# Mutating a minibinder against a Saprospiraceae transcriptional repressor

Our target was a transcriptional repressor from a Saprospiraceae bacterium.

Target sequence: MSTSTNILKKHSLRITPFRLDVIDIFIKAGHAMSSAELEVMLEKPDRITLYRTLKSFEDKGVIHRAIDGTLTQKYALCAPHCDEHHHHDEHVHFHCQLCENTFCLEGVYVPKVTLPTGFKINQTDMIVNGICEKCGNRP

Starting binder: SSKLKEIIERNMDYLEERPGSKTMFDFMSVLFNVIDEYTGSSPDDDDVDFSKLDSKSIRKEILKEYIKELEKKFGKDNVKDFKKFVKSLMKEYQ

Computed backbone of the complex, before any changes:
Amino acid sequence: MSTSTNILKKHSLRITPFRLDVIDIFIKAGHAMSSAELEVMLEKPDRITLYRTLKSFEDKGVIHRAIDGTLTQKYALCAPHCDEHHHHDEHVHFHCQLCENTFCLEGVYVPKVTLPTGFKINQTDMIVNGICEKCGNRP
Amino acid sequence: SSKLKEIIERNMDYLEERPGSKTMFDFMSVLFNVIDEYTGSSPDDDDVDFSKLDSKSIRKEILKEYIKELEKKFGKDNVKDFKKFVKSLMKEYQ
Repeated sequence: MSTSTNILKKHSLRITPFRLDVIDIFIKAGHAMSSAELEVMLEKPDRITLYRTLKSFEDKGVIHRAIDGTLTQKYALCAPHCDEHHHHDEHVHFHCQLCENTFCLEGVYVPKVTLPTGFKINQTDMIVNGICEKCGNRP
Repeated sequence: SSKLKEIIERNMDYLEERPGSKTMFDFMSVLFNVIDEYTGSSPDDDDVDFSKLDSKSIRKEILKEYIKELEKKFGKDNVKDFKKFVKSLMKEYQ
């Protein structure tokens, strides 16, 4: 059974060819994707169908919003243990300044912060800008 | 073909063009909840059958309910500019 099929089953999502295609693109890319990039890779799908697919995937914890400091909303596959009610998205979002791709660096520690009295944390995002491994290895 | 589909796509364009467009999923999910309730569709269905939604009265009813639900969920101040945009599209597509 394919990795994309297992992901849909794990997250209690009905299996469709379109959903498999979207997940396969995320797996192959290995970095966060915008809806515009997905539209190109899917060869101009129905935009509403793509939106509803991405929304279902976010709601079920298949993808999350990758915050990278740019104006483009990007999405990335969640780690296998992530779910919709417990955001284990305390990982680094790395934005490469050369290729503009954004990577979710699983396993890189994000420090916890203590806030002044009266401030409450809902979400912490750690954004790192730099040069990714691929771009750093170019002659 | 469907005027409602065109209005939805222009709403998506509007929301994508705003800096910090974190509201895309939040605002559009309200619309699709209204549509799904009207058609009896499951949110686990990615496609929308617009053929049942292609009348002026149905389109107006859905968009009015959409605005009501947005204001209820996010507050009138947070929806104000988008509400003006949706109402302008309702006039354009009469």

Every structure and effect you will hear about was computed, and none was confirmed by experiment.

## E9I, K22D, D36V and F50M

The short version for E9I, K22D, D36V and F50M: likely much worse binding than our first template, the starting design. The variant could not be placed reliably on the target. In the template, binder Glu9 and Phe50 lay against target Ile48, binder Lys22 grazed target Arg65, and binder Asp36 formed a salt bridge with target Arg52. Valine cannot make that bridge, though we could not single it out.

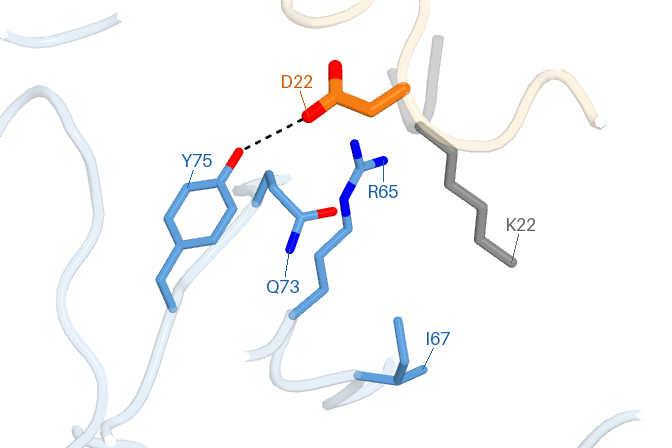
K22D near target Arg65, Gln73 and Tyr75, with the old side chain gray, the new one orange and target residues blue. Each close-up shows one of several predicted models, with close polar atoms joined by dashes; a bond that most other predictions lack is treated as absent in the text.

## K5R, F25M, D46L and D77K

With K5R, F25M, D46L and D77K, the template was predicted to remain the better binder. In the binder's second helix, Met25 kept Phe25's packing against target Tyr51, Leu54 and Lys55 but lost Glu58, Arg65 and Tyr75. In the binder's loop, Leu46 gave up aspartate's salt bridge to target Arg19. The pose shifted, and the first helix, including the new Arg5, let go of target Ile48. Binder position 77 stayed outside the interface.

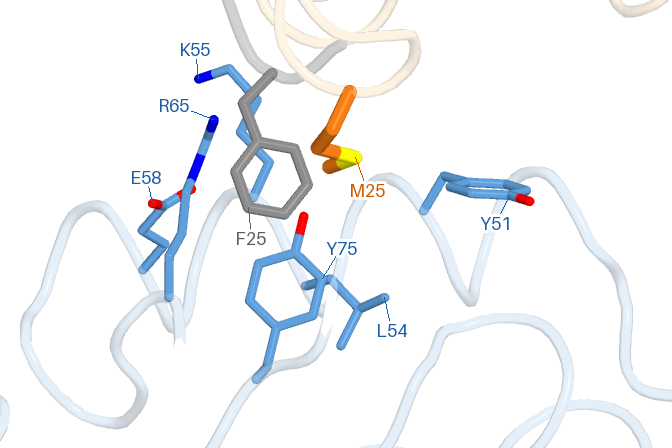
F25M among target Tyr51, Leu54, Lys55 and Tyr75.

## E9M, M24F, S29R and D46I

The predicted effect of E9M, M24F, S29R and D46I on affinity was strongly detrimental. No trustworthy pose emerged. Binder Met24 and Ser29 had both touched target Tyr51, and binder Asp46 had held target Arg19 and Thr53. Isoleucine offers neither a charge nor a side-chain hydrogen bond, which may have contributed.

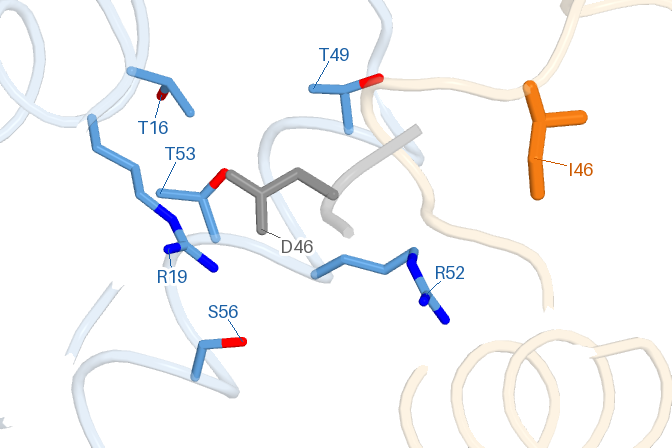
D46I, laid onto the template's pose, near target Arg19, Arg52 and Thr53.

## K5A, S42T and D46I

In short, K5A, S42T and D46I likely made binding far worse. Binder Ala5 lost lysine's salt bridge to target Asp46 and its packing on Ile48. Binder Thr42 made no lasting contact, and Ile46 merely brushed target Arg19, Arg52 and Ser56. The pose shifted again, suggesting that these charge pairs helped position the binder.

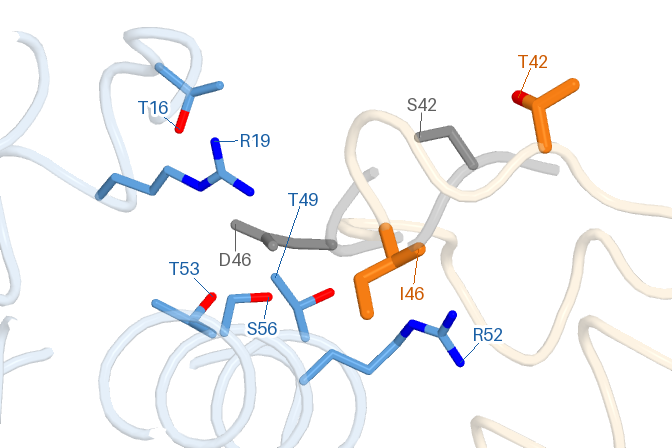
D46I and S42T beside target Arg19, Arg52 and Ser56.

## F25E, F32W, D45Q and D46Y

Against F25E, F32W, D45Q and D46Y, the template was expected to be by far the better binder. The variant had no dependable placement. It put a charge where binder Phe25 had met target Tyr51 and Leu54, enlarged the binder ring lying on target Ile48, Tyr51 and Arg52, and removed the acids paired with target Arg14 and Arg19. Any of these could have mattered.

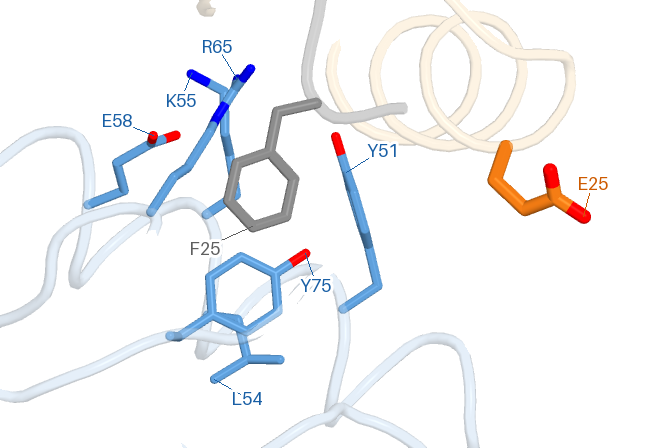
F25E, laid onto the template's pose, near target Tyr51, Leu54 and Tyr75.

## E16R, D44E and F50W

Little effect on affinity was expected from E16R, D44E and F50W. Binder Arg16 traded glutamate's salt bridge with target Arg47 for one with Glu39, plus a hydrogen bond to Ser35. Binder Glu44 likewise changed salt-bridge partners, from target Arg19 to Lys60, while Trp50 still rested on target Ile48. Gains and losses perhaps cancelled, and we kept the template.

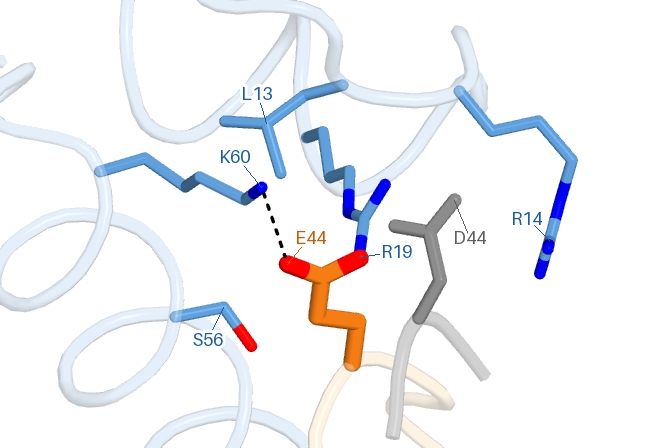
D44E with target Arg14, Arg19 and Lys60.

## D13V, M28T, D44Q and D45S

The verdict on D13V, M28T, D44Q and D45S: likely much weaker binding. The prediction settled on no convincing complex. Binder Asp13, Asp44 and Asp45 had paired with target Arg47, Arg19 and Arg14, respectively, and all became neutral, plausibly a poor match for so positive a surface. Binder Met28, which had touched target Tyr51, was also shortened.

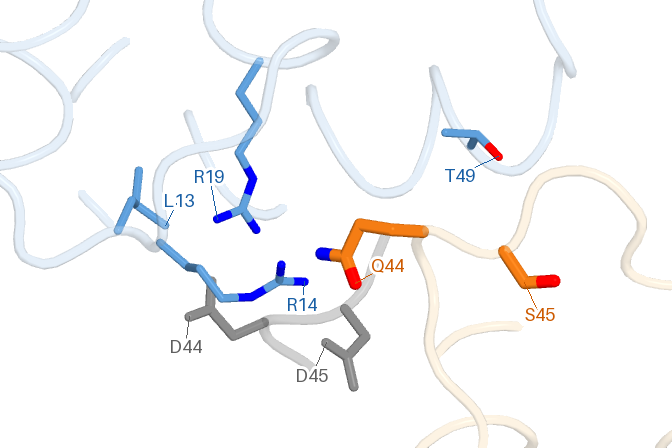
D44Q and D45S, laid onto the template's pose, near target Arg14 and Arg19.

## M24L, S29F and E69K

With M24L, S29F and E69K, the template was predicted to be outperformed as a binder. Binder Leu24 preserved the packing on target Tyr51. Binder Phe29 exchanged serine's hydrogen bond with Tyr51 for packing on target Lys55, whose long hydrocarbon stem can support a ring. Binder Lys69 made no steady contact. The added packing may explain the gain, but the mutations came together, and all three entered the new template.

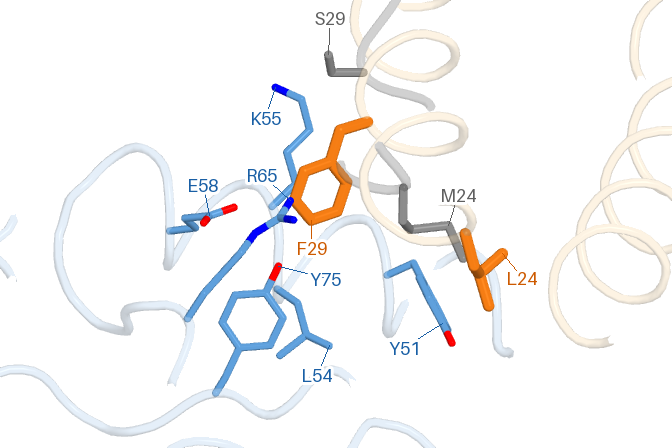
S29F and M24L around target Tyr51 and Lys55.

## D13S, G20Q, S21G and L24I

The computed effect of D13S, G20Q, S21G and L24I on affinity was severely detrimental. Binder Ser13 lost the bridge to target Arg47, Ile24 left target Tyr51, and Gly21 lost a faint touch on target Leu71. Binder Gln20 only skimmed target Ile67, Gln123 and Asp125. The binder had moved, bringing its fourth helix against target Tyr51 and Arg47, apparently a poor substitute.

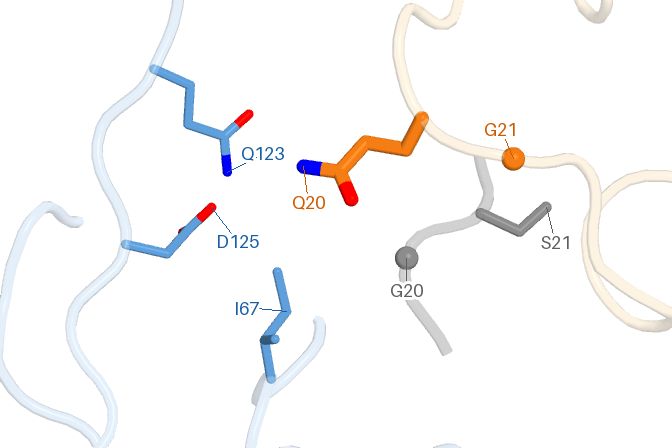
G20Q and S21G, with the old binder laid onto the new pose, near target Ile67, Gln123 and Asp125.

## K5R, G20P, N33S and L89V

The short version for K5R, G20P, N33S and L89V: likely better binding. Binder Arg5 kept lysine's contacts with target Asp46 and Ile48, which it had lost in different company in step two. Binder Pro20 and Pro19 now packed on target Leu71, and binder Ser21 bonded to it backbone to backbone. Proline may have stiffened this turn in a useful shape, although no variant tested it alone. Binder Ser33 gave up a hydrogen bond to target Lys55, and Val89 stayed off the interface. All four mutations joined the template.

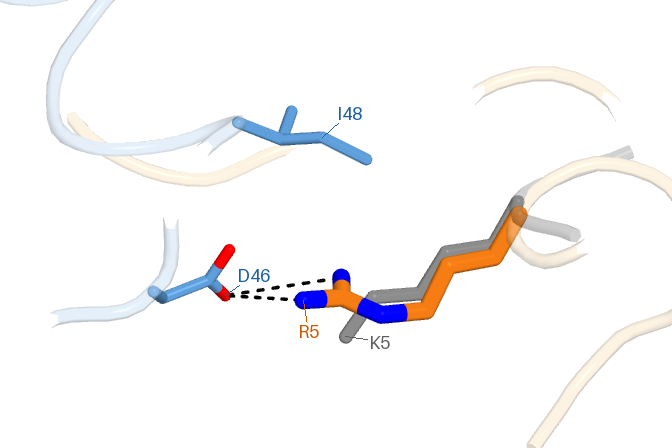
K5R beside target Asp46 and Ile48.

## F25M, S42D and K56E

Given F25M, S42D and K56E, the template was expected to stay the better binder. Binder Met25 still met target Tyr51, Leu54, Gln73 and Tyr75, but no longer Ser35. Binder Asp42 retained a backbone hydrogen bond with target Arg52, and Glu56 had no steady partner. A flexible methionine may fill this site less well than a flat ring.

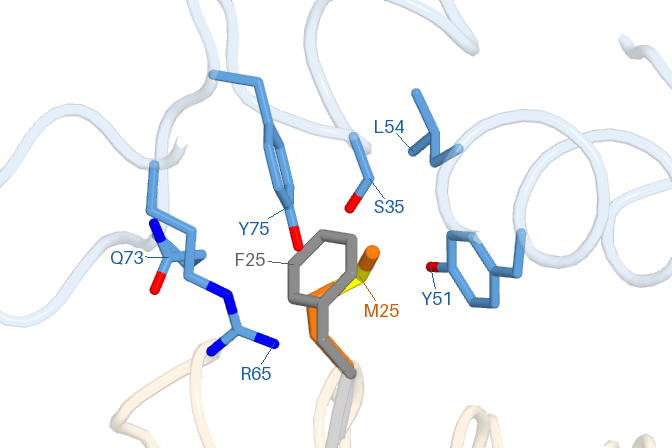
F25M among target Ser35, Tyr51, Leu54 and Tyr75.

## L24K, F25M, P43S and F50E

For L24K, F25M, P43S and F50E, the modelled effect on affinity was heavily detrimental. Binder Lys24 left target Tyr51, Glu50 left target Ile48, and Met25 retained only target Tyr51. Binder Ser43 lacked proline's backbone hydrogen bond with target Ser56. Putting charges at two hydrophobic contacts plausibly deepened the loss.

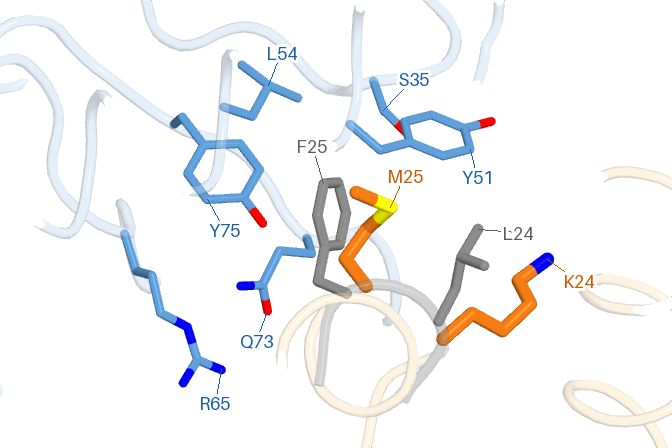
F25M and L24K near target Tyr51, Leu54 and Tyr75.

## F25M, S57A and M90I

Briefly, F25M, S57A and M90I likely weakened binding. Binder Met25 again lost target Ser35, and elsewhere binder Asp45 lost its bridge to target Arg14. Binder positions 57 and 90 made no steady target contact before or after, so this was our clearest hint that the ring mattered, though indirect effects remained possible.

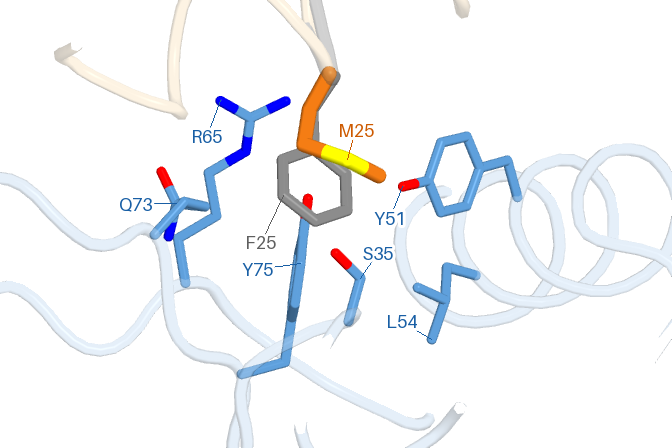
F25M with target Ser35, Tyr51, Gln73 and Tyr75.

## I8T, P19S, S21E and D45L

Faced with I8T, P19S, S21E and D45L, the template was predicted to bind far better. We had no credible pose to inspect. The mutations had struck separate patches: binder Ile8 on target Ile48, binder Pro19 and Ser21 at target Leu71, and binder Asp45 at target Arg14. Their shares of the loss could not be separated.

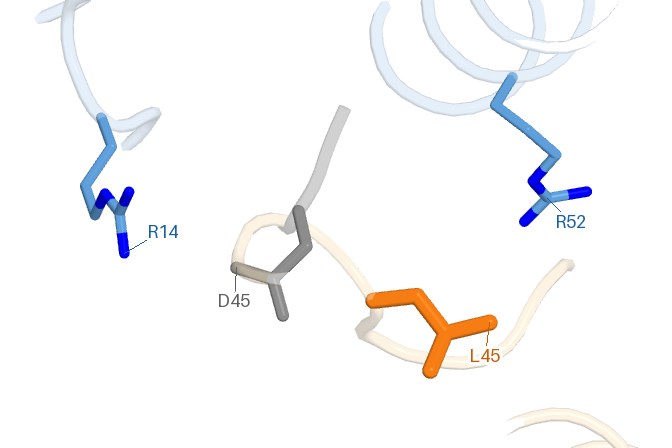
D45L near target Arg14 and Arg52.

## F29Q, S33W and D36Q

The expected effect of F29Q, S33W and D36Q on affinity was sharply detrimental. Binder Gln29 still lay against target Lys55, but Trp33 found no partner, and Gln36 lost the salt bridge to target Arg52. Binder Pro20 also slipped off target Leu71. Losing both a ring and an acid may have loosened the second helix.

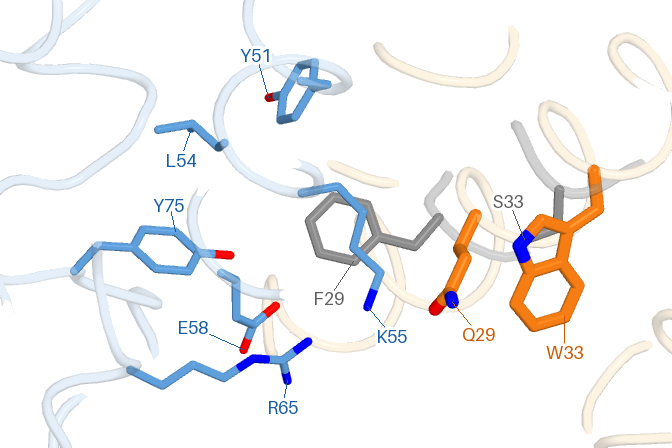
F29Q and S33W near target Tyr51, Lys55 and Glu58.

## R5Y, F25M and D45K

The upshot of R5Y, F25M and D45K: likely worse binding. Binder Tyr5 stayed on target Ile48 but replaced the salt bridge to target Asp46 with a hydrogen bond. Binder Met25 lost target Ser35 and Leu54. Binder Lys45 kept a backbone hydrogen bond with target Arg52, but a positive side chain could not pair with target Arg14.

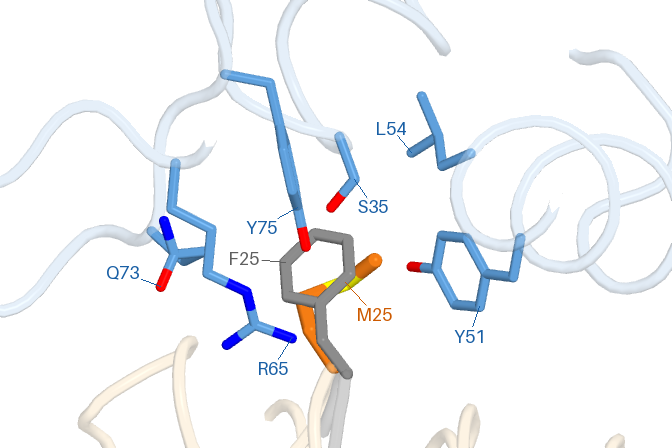
F25M beside target Ser35, Tyr51 and Leu54.

## E9M, M12K, D44Y and D47Q

With E9M, M12K, D44Y and D47Q, the template was predicted to remain much the better binder. The variant's position was left uncertain. Binder Glu9 and Met12 had contacted target Arg47, so Lys12 might have met repulsion there. Binder Asp44 had bridged target Arg14 and Arg19, which tyrosine cannot do, and binder Asp47 had hydrogen-bonded to target Thr49.

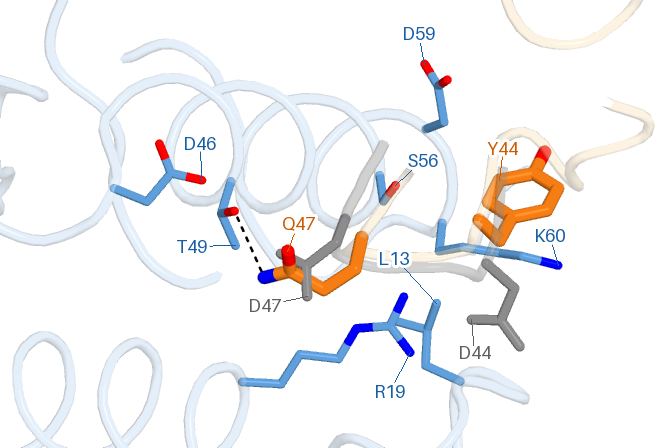
D44Y and D47Q near target Arg19, Asp46 and Thr49.

## What this target wants from a binder

The best design came from step ten. It carried K5R, G20P, M24L, S29F, N33S, E69K and L89V, had a confidently modelled interface, and was predicted to bind better than the starting design.

Final binder: SSKLREIIERNMDYLEERPPSKTLFDFMFVLFSVIDEYTGSSPDDDDVDFSKLDSKSIRKEILKEYIKKLEKKFGKDNVKDFKKFVKSVMKEYQ

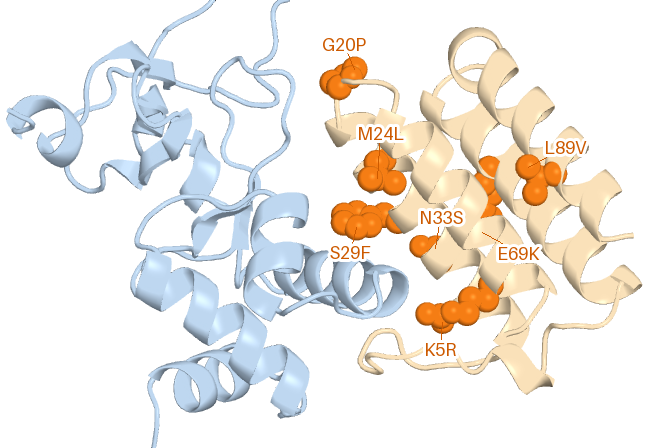
The whole final complex, with the target pale blue, the binder pale orange and side chains that differ from the start as orange spheres.

So what did the predictions favor? First, hydrophobic cover for the target helix bearing Ile48, Tyr51, Leu54 and Lys55. The binder supplied Phe25, Phe29 and Phe32, supported by Ile8, Met12, Leu24 and Phe50, with tryptophan apparently tolerated at position 50.

Second, they favored acids facing the target's arginines: binder Asp44, Asp45 and Asp46 at Arg14 and Arg19, binder Asp36 at Arg52, binder Asp13 at Arg47, and binder Asp26 at Arg65. At the edges, they favored a positive side chain at binder position 5 for target Asp46, and the binder's Pro19, Pro20 and Ser21 turn against target Leu71.

They disfavored variants that replaced binder Phe25, stripped charge from the acidic loop, or put charges at the binder's hydrophobic contacts. Because every step combined mutations, these preferences are inferences from recurring patterns rather than verdicts on single residues.